How does a small helical protein get a grip on a surface that is both oily and charged? The target here, a TetR/AcrR family transcriptional regulator from Clostridiaceae, offers a mostly helical site where leucine, valine, isoleucine and tyrosine lie among arginine, lysine and glutamate. A binder has to cover the greasy parts without stranding the charges away from water.

The target's sequence: MPKIIEGIEDKIFTSAFDLFSEHGYKNVDMKIIAKKSGIAVGTLYNYYPNKKTLFLNVFNKSWIDTFKKLDNIIYGNLNKQTKIKKFVQILYDEIYERKGMGKHLIRSSKFNNQEINIKQELLLRLKKIISIDEKDEELKCKYQIRLLQTILVTVITMMNEHPEEYEENIDYLSNYLWVIYENIEKY

The starting design, a 68-residue minibinder: GRERFEALVREAERLLAIVRDEDVYVIVKDHLEAMKFTFEHVSGEEAERYLEELLELIIRILREAARR

Structure prediction before any mutation:
Amino acid sequence: MPKIIEGIEDKIFTSAFDLFSEHGYKNVDMKIIAKKSGIAVGTLYNYYPNKKTLFLNVFNKSWIDTFKKLDNIIYGNLNKQTKIKKFVQILYDEIYERKGMGKHLIRSSKFNNQEINIKQELLLRLKKIISIDEKDEELKCKYQIRLLQTILVTVITMMNEHPEEYEENIDYLSNYLWVIYENIEKY
Amino acid sequence: GRERFEALVREAERLLAIVRDEDVYVIVKDHLEAMKFTFEHVSGEEAERYLEELLELIIRILREAARR
């Protein structure tokens, strides 16, 4: 006998994800999310006390599968240049899918009152790909943080400026990272 | 080279000073600071050229944001 796997939370998640991705945080309210979810707005408030809490949960939960994809690349048998390209490709695709939510990755500290900090999770994985010694000085840590920020902003910039050039955008970003990595000053 | 990069930075900073969109301002400010830091820690014409090209893209975004 099949088990019905339908939760109010899954309906809320899908509705909120689609609405936030399409219209951005500011242009979505709880009433519209409840309507799309097929529930009363009072019911929605029983699950999430406000829009900010709902957004953070949906945004953070949506990235869990992404981290699994990145881990498969990190621990896979690939050379470093290929790992960099796949890291960029995965980020590009995931930011593209989230459209109007993409800039929240760049400003994640403003919404970082939740258990999962997506920007920090990405940084941890970037550190493993770009081969930074954990016992190195603060300079390398600062460099890695700035590199991640550059990647995130550049992905969004290229989507806006060159929307039809997927492969060129990926190649440019991966080559950029590879060239920077090879030419970083050693101390 | 350094002269061109620094000229692009000055233009980006000029435009950033007049941008009214807070999201654009914060995002670009952080990115610009990251690019300035990276430029001081890399060497080679290819690395410098990539940084200059990215900065040119940022300037285009800032010009659109500043036209408001």
């Amino acid at each position: 006998m099949p088990k019905i796997i339908e939760g109010i939370e899954d309906k809320i998640f899908t509705s909120a994800f689609d609405l936030f991705s399409e219209h951005g945080y500011k242009n979505v309210d709880m009433k519209i999310i409840a309507k799309k979810s097929g529930i009363a707005v009072g019911t929605l408030y029983n699950y999430y006390p406000n829009k900010k809490t709902l957004f953070l949960n949906v945004f953070n939960k949506s990235w869990i599968d992404t981290f699994k994809k990145l881990d498969n690349i990190i621990y896979g048998n690939l050379n470093k240049q290929t790992k960099i390209k796949k890291f960029v490709q995965i980020l590009y695709d995931e930011i593209y899918e989230r459209k109007g939510m993409g800039k929240h990755l760049i400003r994640s500290s403003k919404f970082n009152n939740q258990e999962i900090n997506i920007k920090q999770e990405l940084l941890l994985r970037l550190k493993k790909i770009i081969s930074i010694d954990e016992k190195d000085e603060e300079l390398k840590c600062k460099y890695q943080i700035r590199l991640l920020q550059t990647i995130l902003v550049t992905v969004i910039t290229m989507m806006n400026e060159h929307p039809e050039e997927y492969e060129e955008n990926i190649d440019y970003l991966s080559n950029y990272l590879w060239v920077i990595y090879e030419n970083i000053e050693k101390y | 080279g350094r002269e061109r990069f620094e000229a692009l930075v000055r233009e980006a900073e000029r435009l950033l000073a007049i941008v009214r969109d807070e999201d654009v301002y914060v995002i670009v400010k952080d990115h610009l600071e990251a690019m300035k830091f990276t430029f001081e820690h890399v060497s080679g014409e290819e690395a410098e050229r990539y940084l200059e090209e990215l900065l040119e893209l940022i300037i285009r975004i800032l010009r659109e944001a500043a036209r408001r």

All the structures and binding changes here are computed predictions, not lab measurements. Edits are always to the binder, and each mutant is built on and compared with the incumbent, the best design so far.

The binder's Y50, on helix 3, lies against the target's Y172, N175, Y176 and V179. Would Y50L be a step backward? Yes, predicted binding worsens. The model can no longer place the binder with confidence. Leucine covers less surface than tyrosine, perhaps more of a loss than this starting interface can absorb.

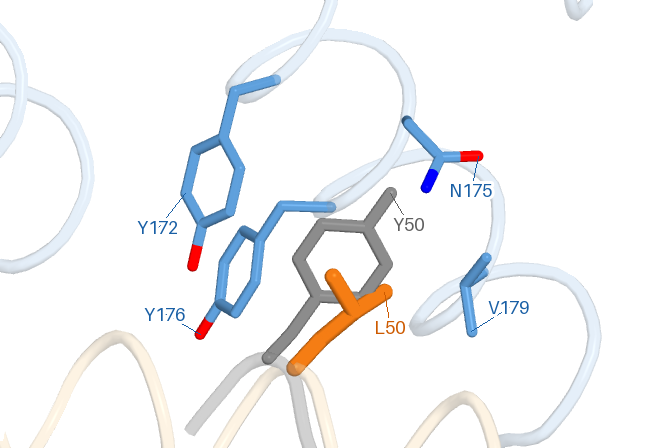
Y50L beside the target's Y172, N175, Y176 and V179, with the old side chain in gray, the new one in orange and target residues in blue. Here and below, any dashes link polar atoms that lie close in one sampled model; the text counts only contacts that most of the models share.

H41, on binder helix 2, grazes the target's L139, Y143, N183, I184 and E185, while L51, on helix 3, rests on the target's Y176. How does H41R+L51I fare against the incumbent? It is predicted to fare worse. No reliable pose emerges, so neither the long cation nor the reshaped hydrophobe can be singled out.

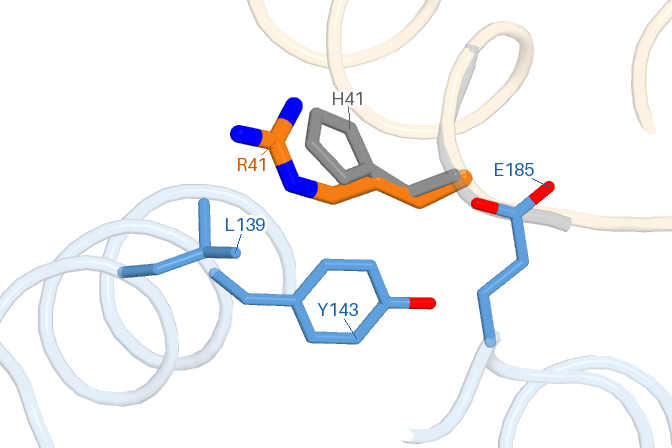
H41R, with the mutant laid onto the earlier design's pose, near the target's L139, Y143 and E185.

H41E puts an acid at that same lightly touching position. Is it an improvement or a regression? A predicted regression, again with an uncertain pose. A full charge may sit poorly beside the target's L139, Y143 and I184, which would fit the arginine mutant too.

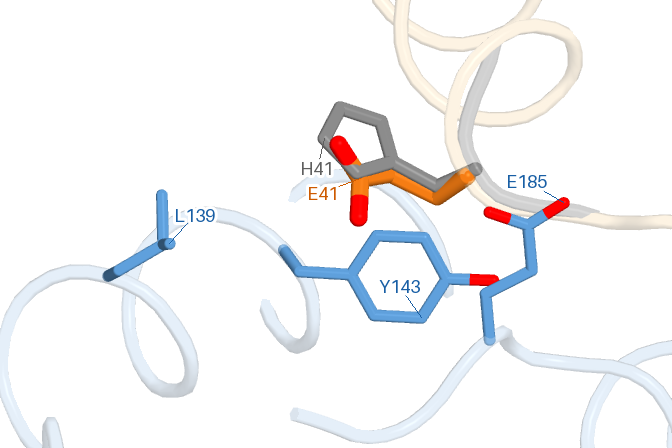
H41E near the target's L139, Y143 and E185.

The binder's V26, on helix 2, only brushes the target's R107, and I61, on helix 3, leans on the target's T157. True or false: V26D+I61A costs the binder some binding? False; the predicted gain is large, and this mutant becomes the incumbent. D26 forms a salt bridge with R107, and A61 meets the target's E161. Elsewhere, binder R60 gains a hydrogen bond to target H162, while binder T38 loses target Y143. The new charge pair is an appealing explanation, but the smaller alanine could also help the helix settle, and the two edits share the credit.

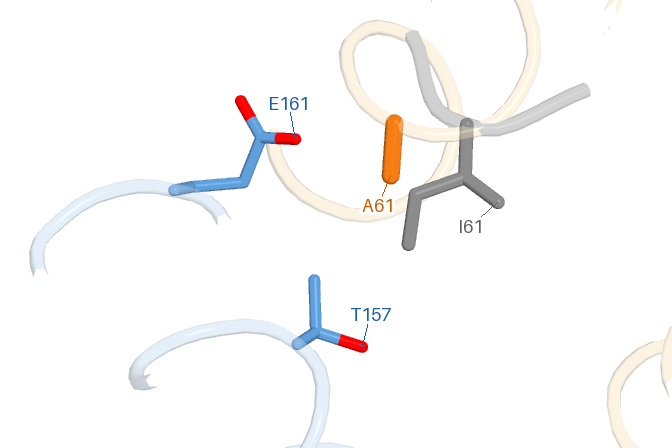
I61A with the target's T157 and E161.

Nearby, the binder's D23 also presses against the target's R107 and forms a salt bridge with it. Would swapping in D23Y improve our hit? No, it is a large predicted setback, and the model loses confidence in the pose. Tyrosine is bulky and neutral, so the likely cost is the missing negative charge beside that arginine.

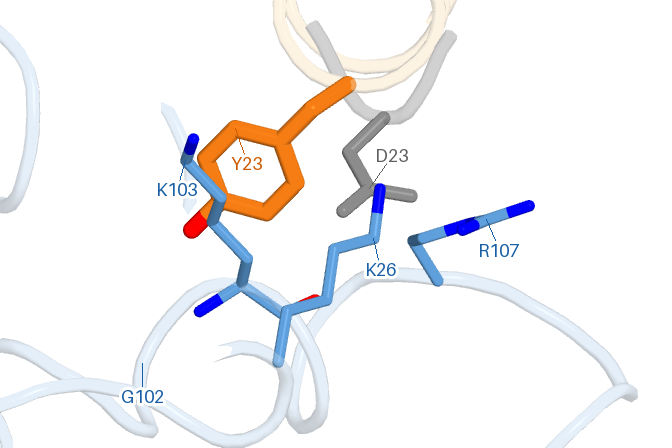
D23Y, with the mutant laid onto the earlier design's pose, near the target's K26, K103 and R107.

On binder helix 3, E46 touches the target's V179, and Y50 still spans the target's Y172, N175, Y176 and V179. Would E46I+Y50H hurt how the binder sticks? Yes, it is predicted to hurt badly, leaving no dependable pose. A smaller, more polar ring may suit this tyrosine-rich patch poorly, though the isoleucine could contribute too.

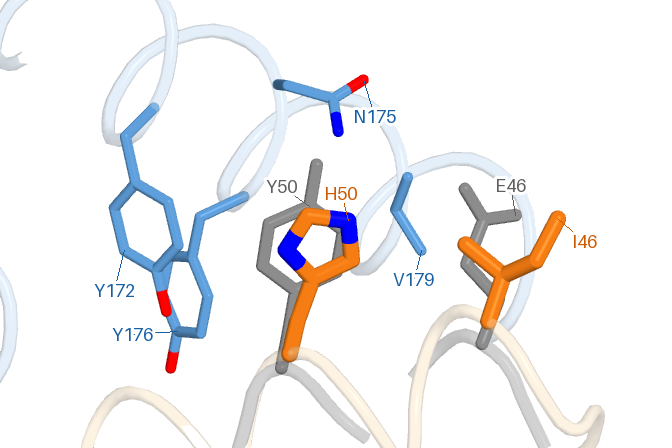
E46I+Y50H with the target's Y172, N175, Y176 and V179.

Would E46K, which reverses the charge of that binder glutamate beside the target's V179, be a step backward? No, the prediction is more like standing still, and the incumbent stays. Lysine keeps the V179 contact. Both side chains probably offer valine their carbon stems, with the charged tip mattering little.

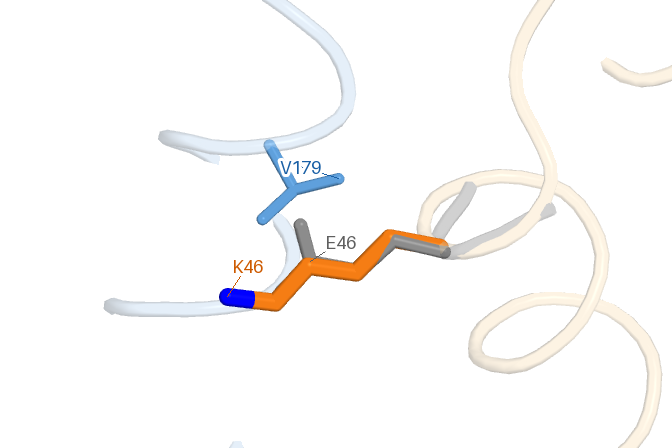
E46K beside the target's V179.

I58, on binder helix 3, makes only glancing contact with the target's V153 and T157. How does I58Q compare with the incumbent? It fares better in the prediction and is carried forward. Glutamine skims the same residues just as lightly, so the contacts don't explain the gain.

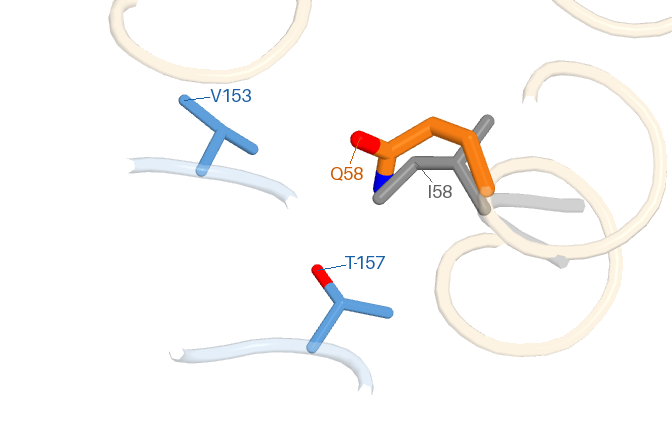
I58Q near the target's V153 and T157.

V42, in the loop between binder helices 2 and 3, nestles against the target's I180, N183 and I184. Is V42L an improvement or a regression? A regression, by the model's account. Leucine keeps only I180, and the binder's L51 loses its own contact with that residue, although binder L57 picks up target M158. The longer side chain seems to fit this corner less well than compact valine.

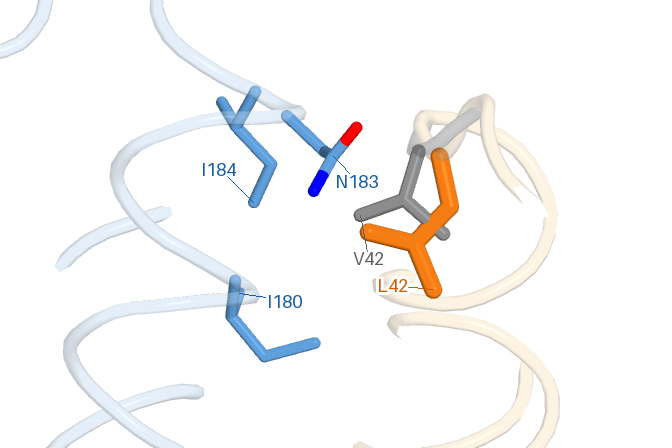
V42L with the target's I180, N183 and I184.

On binder helix 2, A34 sits against the target's R146, and F37 spreads across the target's L139, K142, Y143 and R146. True or false: A34G+F37V gives up some binding? True, predicted binding is lost. Glycine hardly reaches R146, and valine holds only Y143 and R146; binder L57 again gains target M158. Both edits remove packing surface, and both residues are poorer helix formers, so either could be responsible.

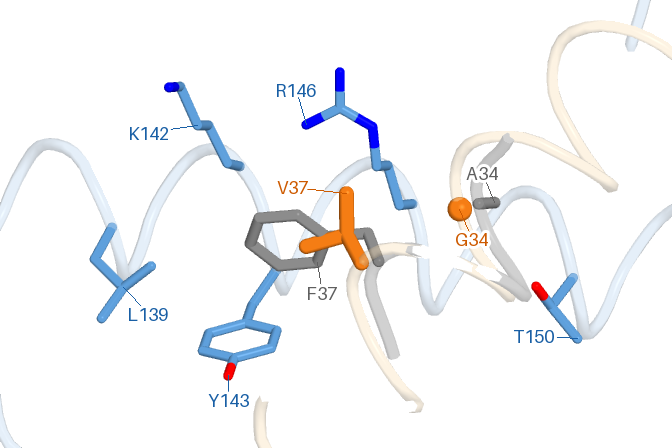
A34G+F37V with the target's L139, K142, Y143 and R146.

The binder's E53, on helix 3, makes a hydrogen bond to the target's Y172. Would trading the incumbent for E53H improve matters? No, the predicted setback is large. Histidine still touches Y172, and binder L57 gains target M158, but the hydrogen bond is gone. A carboxylate is a good acceptor for a tyrosine hydroxyl, and mere contact appears to be a poor substitute.

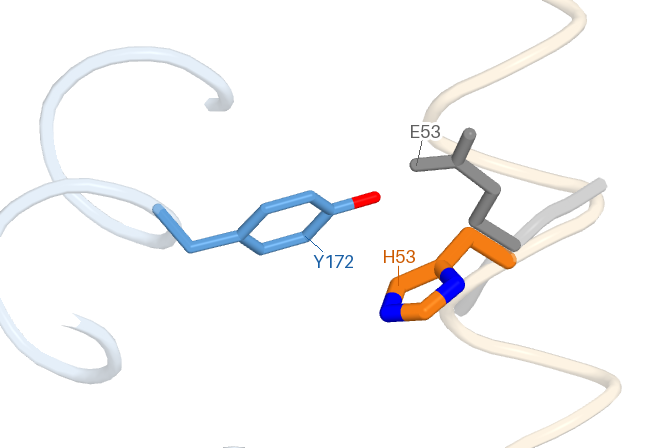
E53H beside the target's Y172.

Binder D26 holds its salt bridge with the target's R107, while L54, on helix 3, lies against the target's Y172 and Y176. Would D26R+L54F hurt? Yes, and the predicted damage is severe. R26 finds no stable partner, F54 trades Y176 for the target's T154, and binder I27 loses target V153. Replacing an attraction with two facing arginines is a plausible cause, though the bulkier phenylalanine may also disturb the fit.

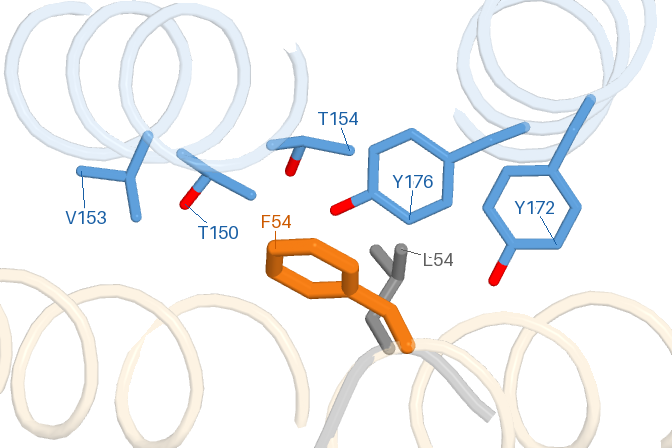
L54F among the target's T150, V153, T154, Y172 and Y176.

T38, on binder helix 2, touches the target's I180. Would T38L be a step backward? No, it is a predicted step forward, and we have a new incumbent. Leucine reaches the target's R146 and L147 instead. Binder I27 gains target K103, while binder F37 lets go of target L139. A larger nonpolar side chain probably suits L147 and the carbon stem of R146, and leucine also favors a helix more than threonine does.

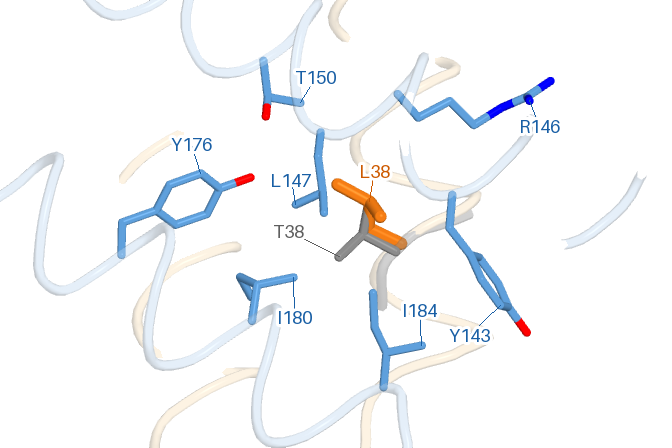
T38L among the target's Y143, R146, L147 and I180.

The binder's H31, on helix 2, covers the target's T150 and V153, and L51 now touches the target's Y176 and I180. How does H31F+L51I measure up? About equally in the prediction, so it is not adopted. F31 keeps both neighbors, while I51 keeps only I180. Binder M35 gains target T150 and binder Q58 hydrogen bonds to target T157, but binder I27, A34 and L38 lose target K103, Q149 and R146, respectively. The gains and losses may simply cancel.

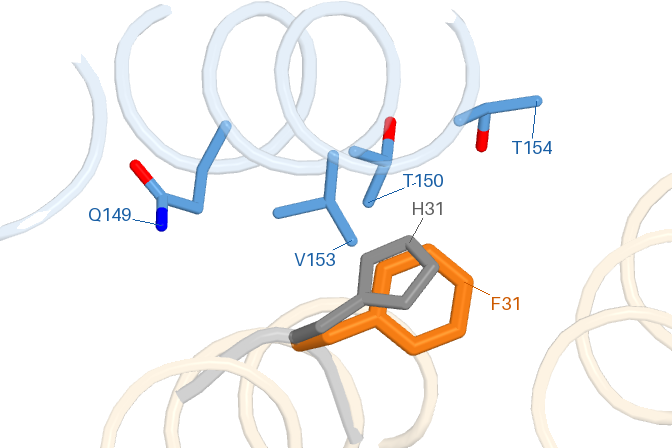
H31F with the target's Q149, T150, V153 and T154.

E64, near the end of binder helix 3, just grazes the target's like-charged E161. Is E64K an improvement or a regression? Neither; it is predicted to perform on par, and the incumbent stays. Lysine does form a salt bridge with E161, and binder Q58 gains a hydrogen bond to target T157. A charge pair at the edge of the interface may earn little because water competes for both partners.

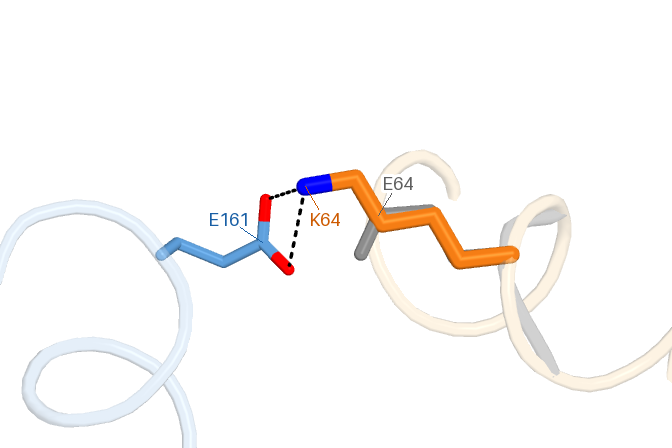
E64K beside the target's E161.

Binder H41 now rests on the target's Y143, and A47, on helix 3, on the target's N183. True or false: H41W+A47Y would cost binding? True, and the predicted loss is large. Tryptophan adds the target's I132 and I184, and tyrosine shifts to the target's I180, but the binder's V42 and L51 both lose I180. The big rings may be crowding out neighbors that already fit, though their separate effects are unknown.

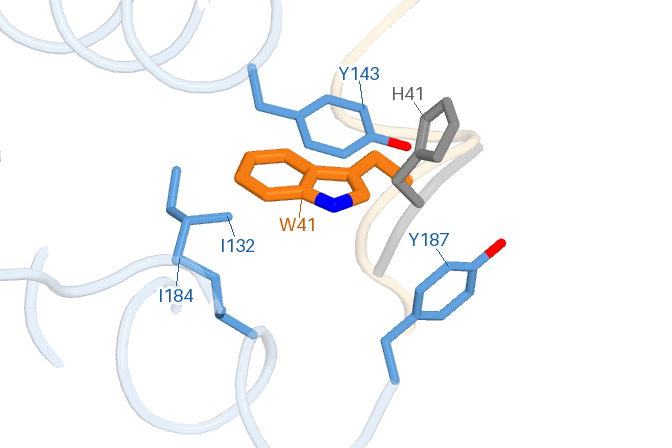
H41W among the target's I132, Y143, I184 and Y187.

In the current incumbent, binder Y50 still lies against the target's Y172, N175, Y176 and V179. Would swapping in Y50L improve our hit now? No, it is a lateral change in the prediction, and it is not kept. Leucine retains all but N175, a backbone hydrogen bond links it with Y172, and binder L57 gains target M158. The same edit set back the starting design, so the edits adopted since then may have made the interface less dependent on this ring.

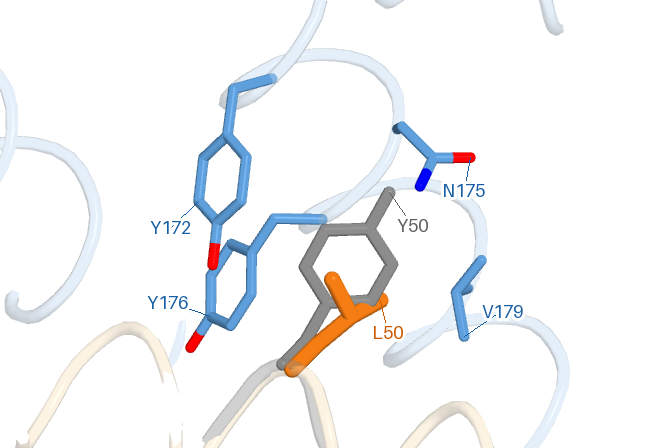
Y50L with the target's Y172, N175, Y176 and V179.

The best design carries V26D+T38L+I58Q+I61A. Its predicted binding is far better than the starting design's, and its interface is modelled with confidence.

Its sequence: GRERFEALVREAERLLAIVRDEDVYDIVKDHLEAMKFLFEHVSGEEAERYLEELLELQIRALREAARR

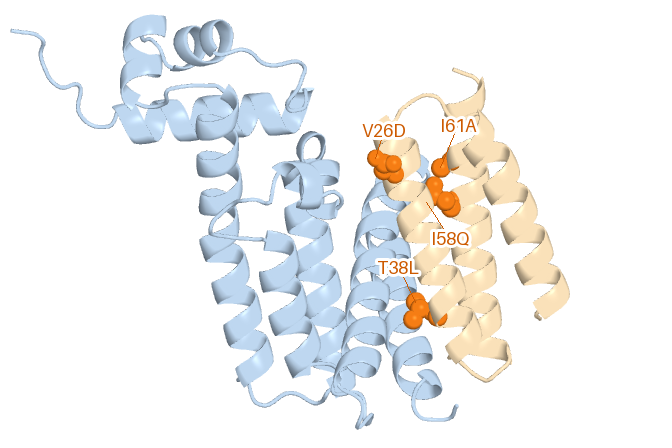
The whole final complex, with the target in pale blue, the binder in pale orange and the side chains that differ from the start as orange spheres.

For this target, the predictions favor acids facing its basic patch. Binder D23 pairs with the target's K26, K103 and R107, and binder D26 also pairs with R107, though its benefit is never isolated. They also favor glutamate at binder position 53, hydrogen bonding to the target's Y172.

The rest of the modelled grip is largely nonpolar. On binder helix 2, I27 and H31 cover the target's V153, while A34, F37 and L38 gather around its R146, with leucine preferred to threonine at 38. The binder's compact V42, along with L51, meets the target's I180, and binder Y50 and L54 lie on the target's Y172 and Y176. Leucine can stand in at 50, but only in the improved design. Glutamine is preferred to isoleucine at binder position 58 for unclear reasons, alanine at 61 is part of the favored combination, and the sign of the charge at 46 or 64 seems to matter little.

The predictions argue against removing the binder's acids at 23 or 53, putting a charge at 41 or lengthening 42. They also disfavor shrinking 34 and 37 together, enlarging 41 and 47 together, and the pairs D26R+L54F and E46I+Y50H. An added contact is no guarantee of a predicted gain, especially when it displaces a neighbor that already fits.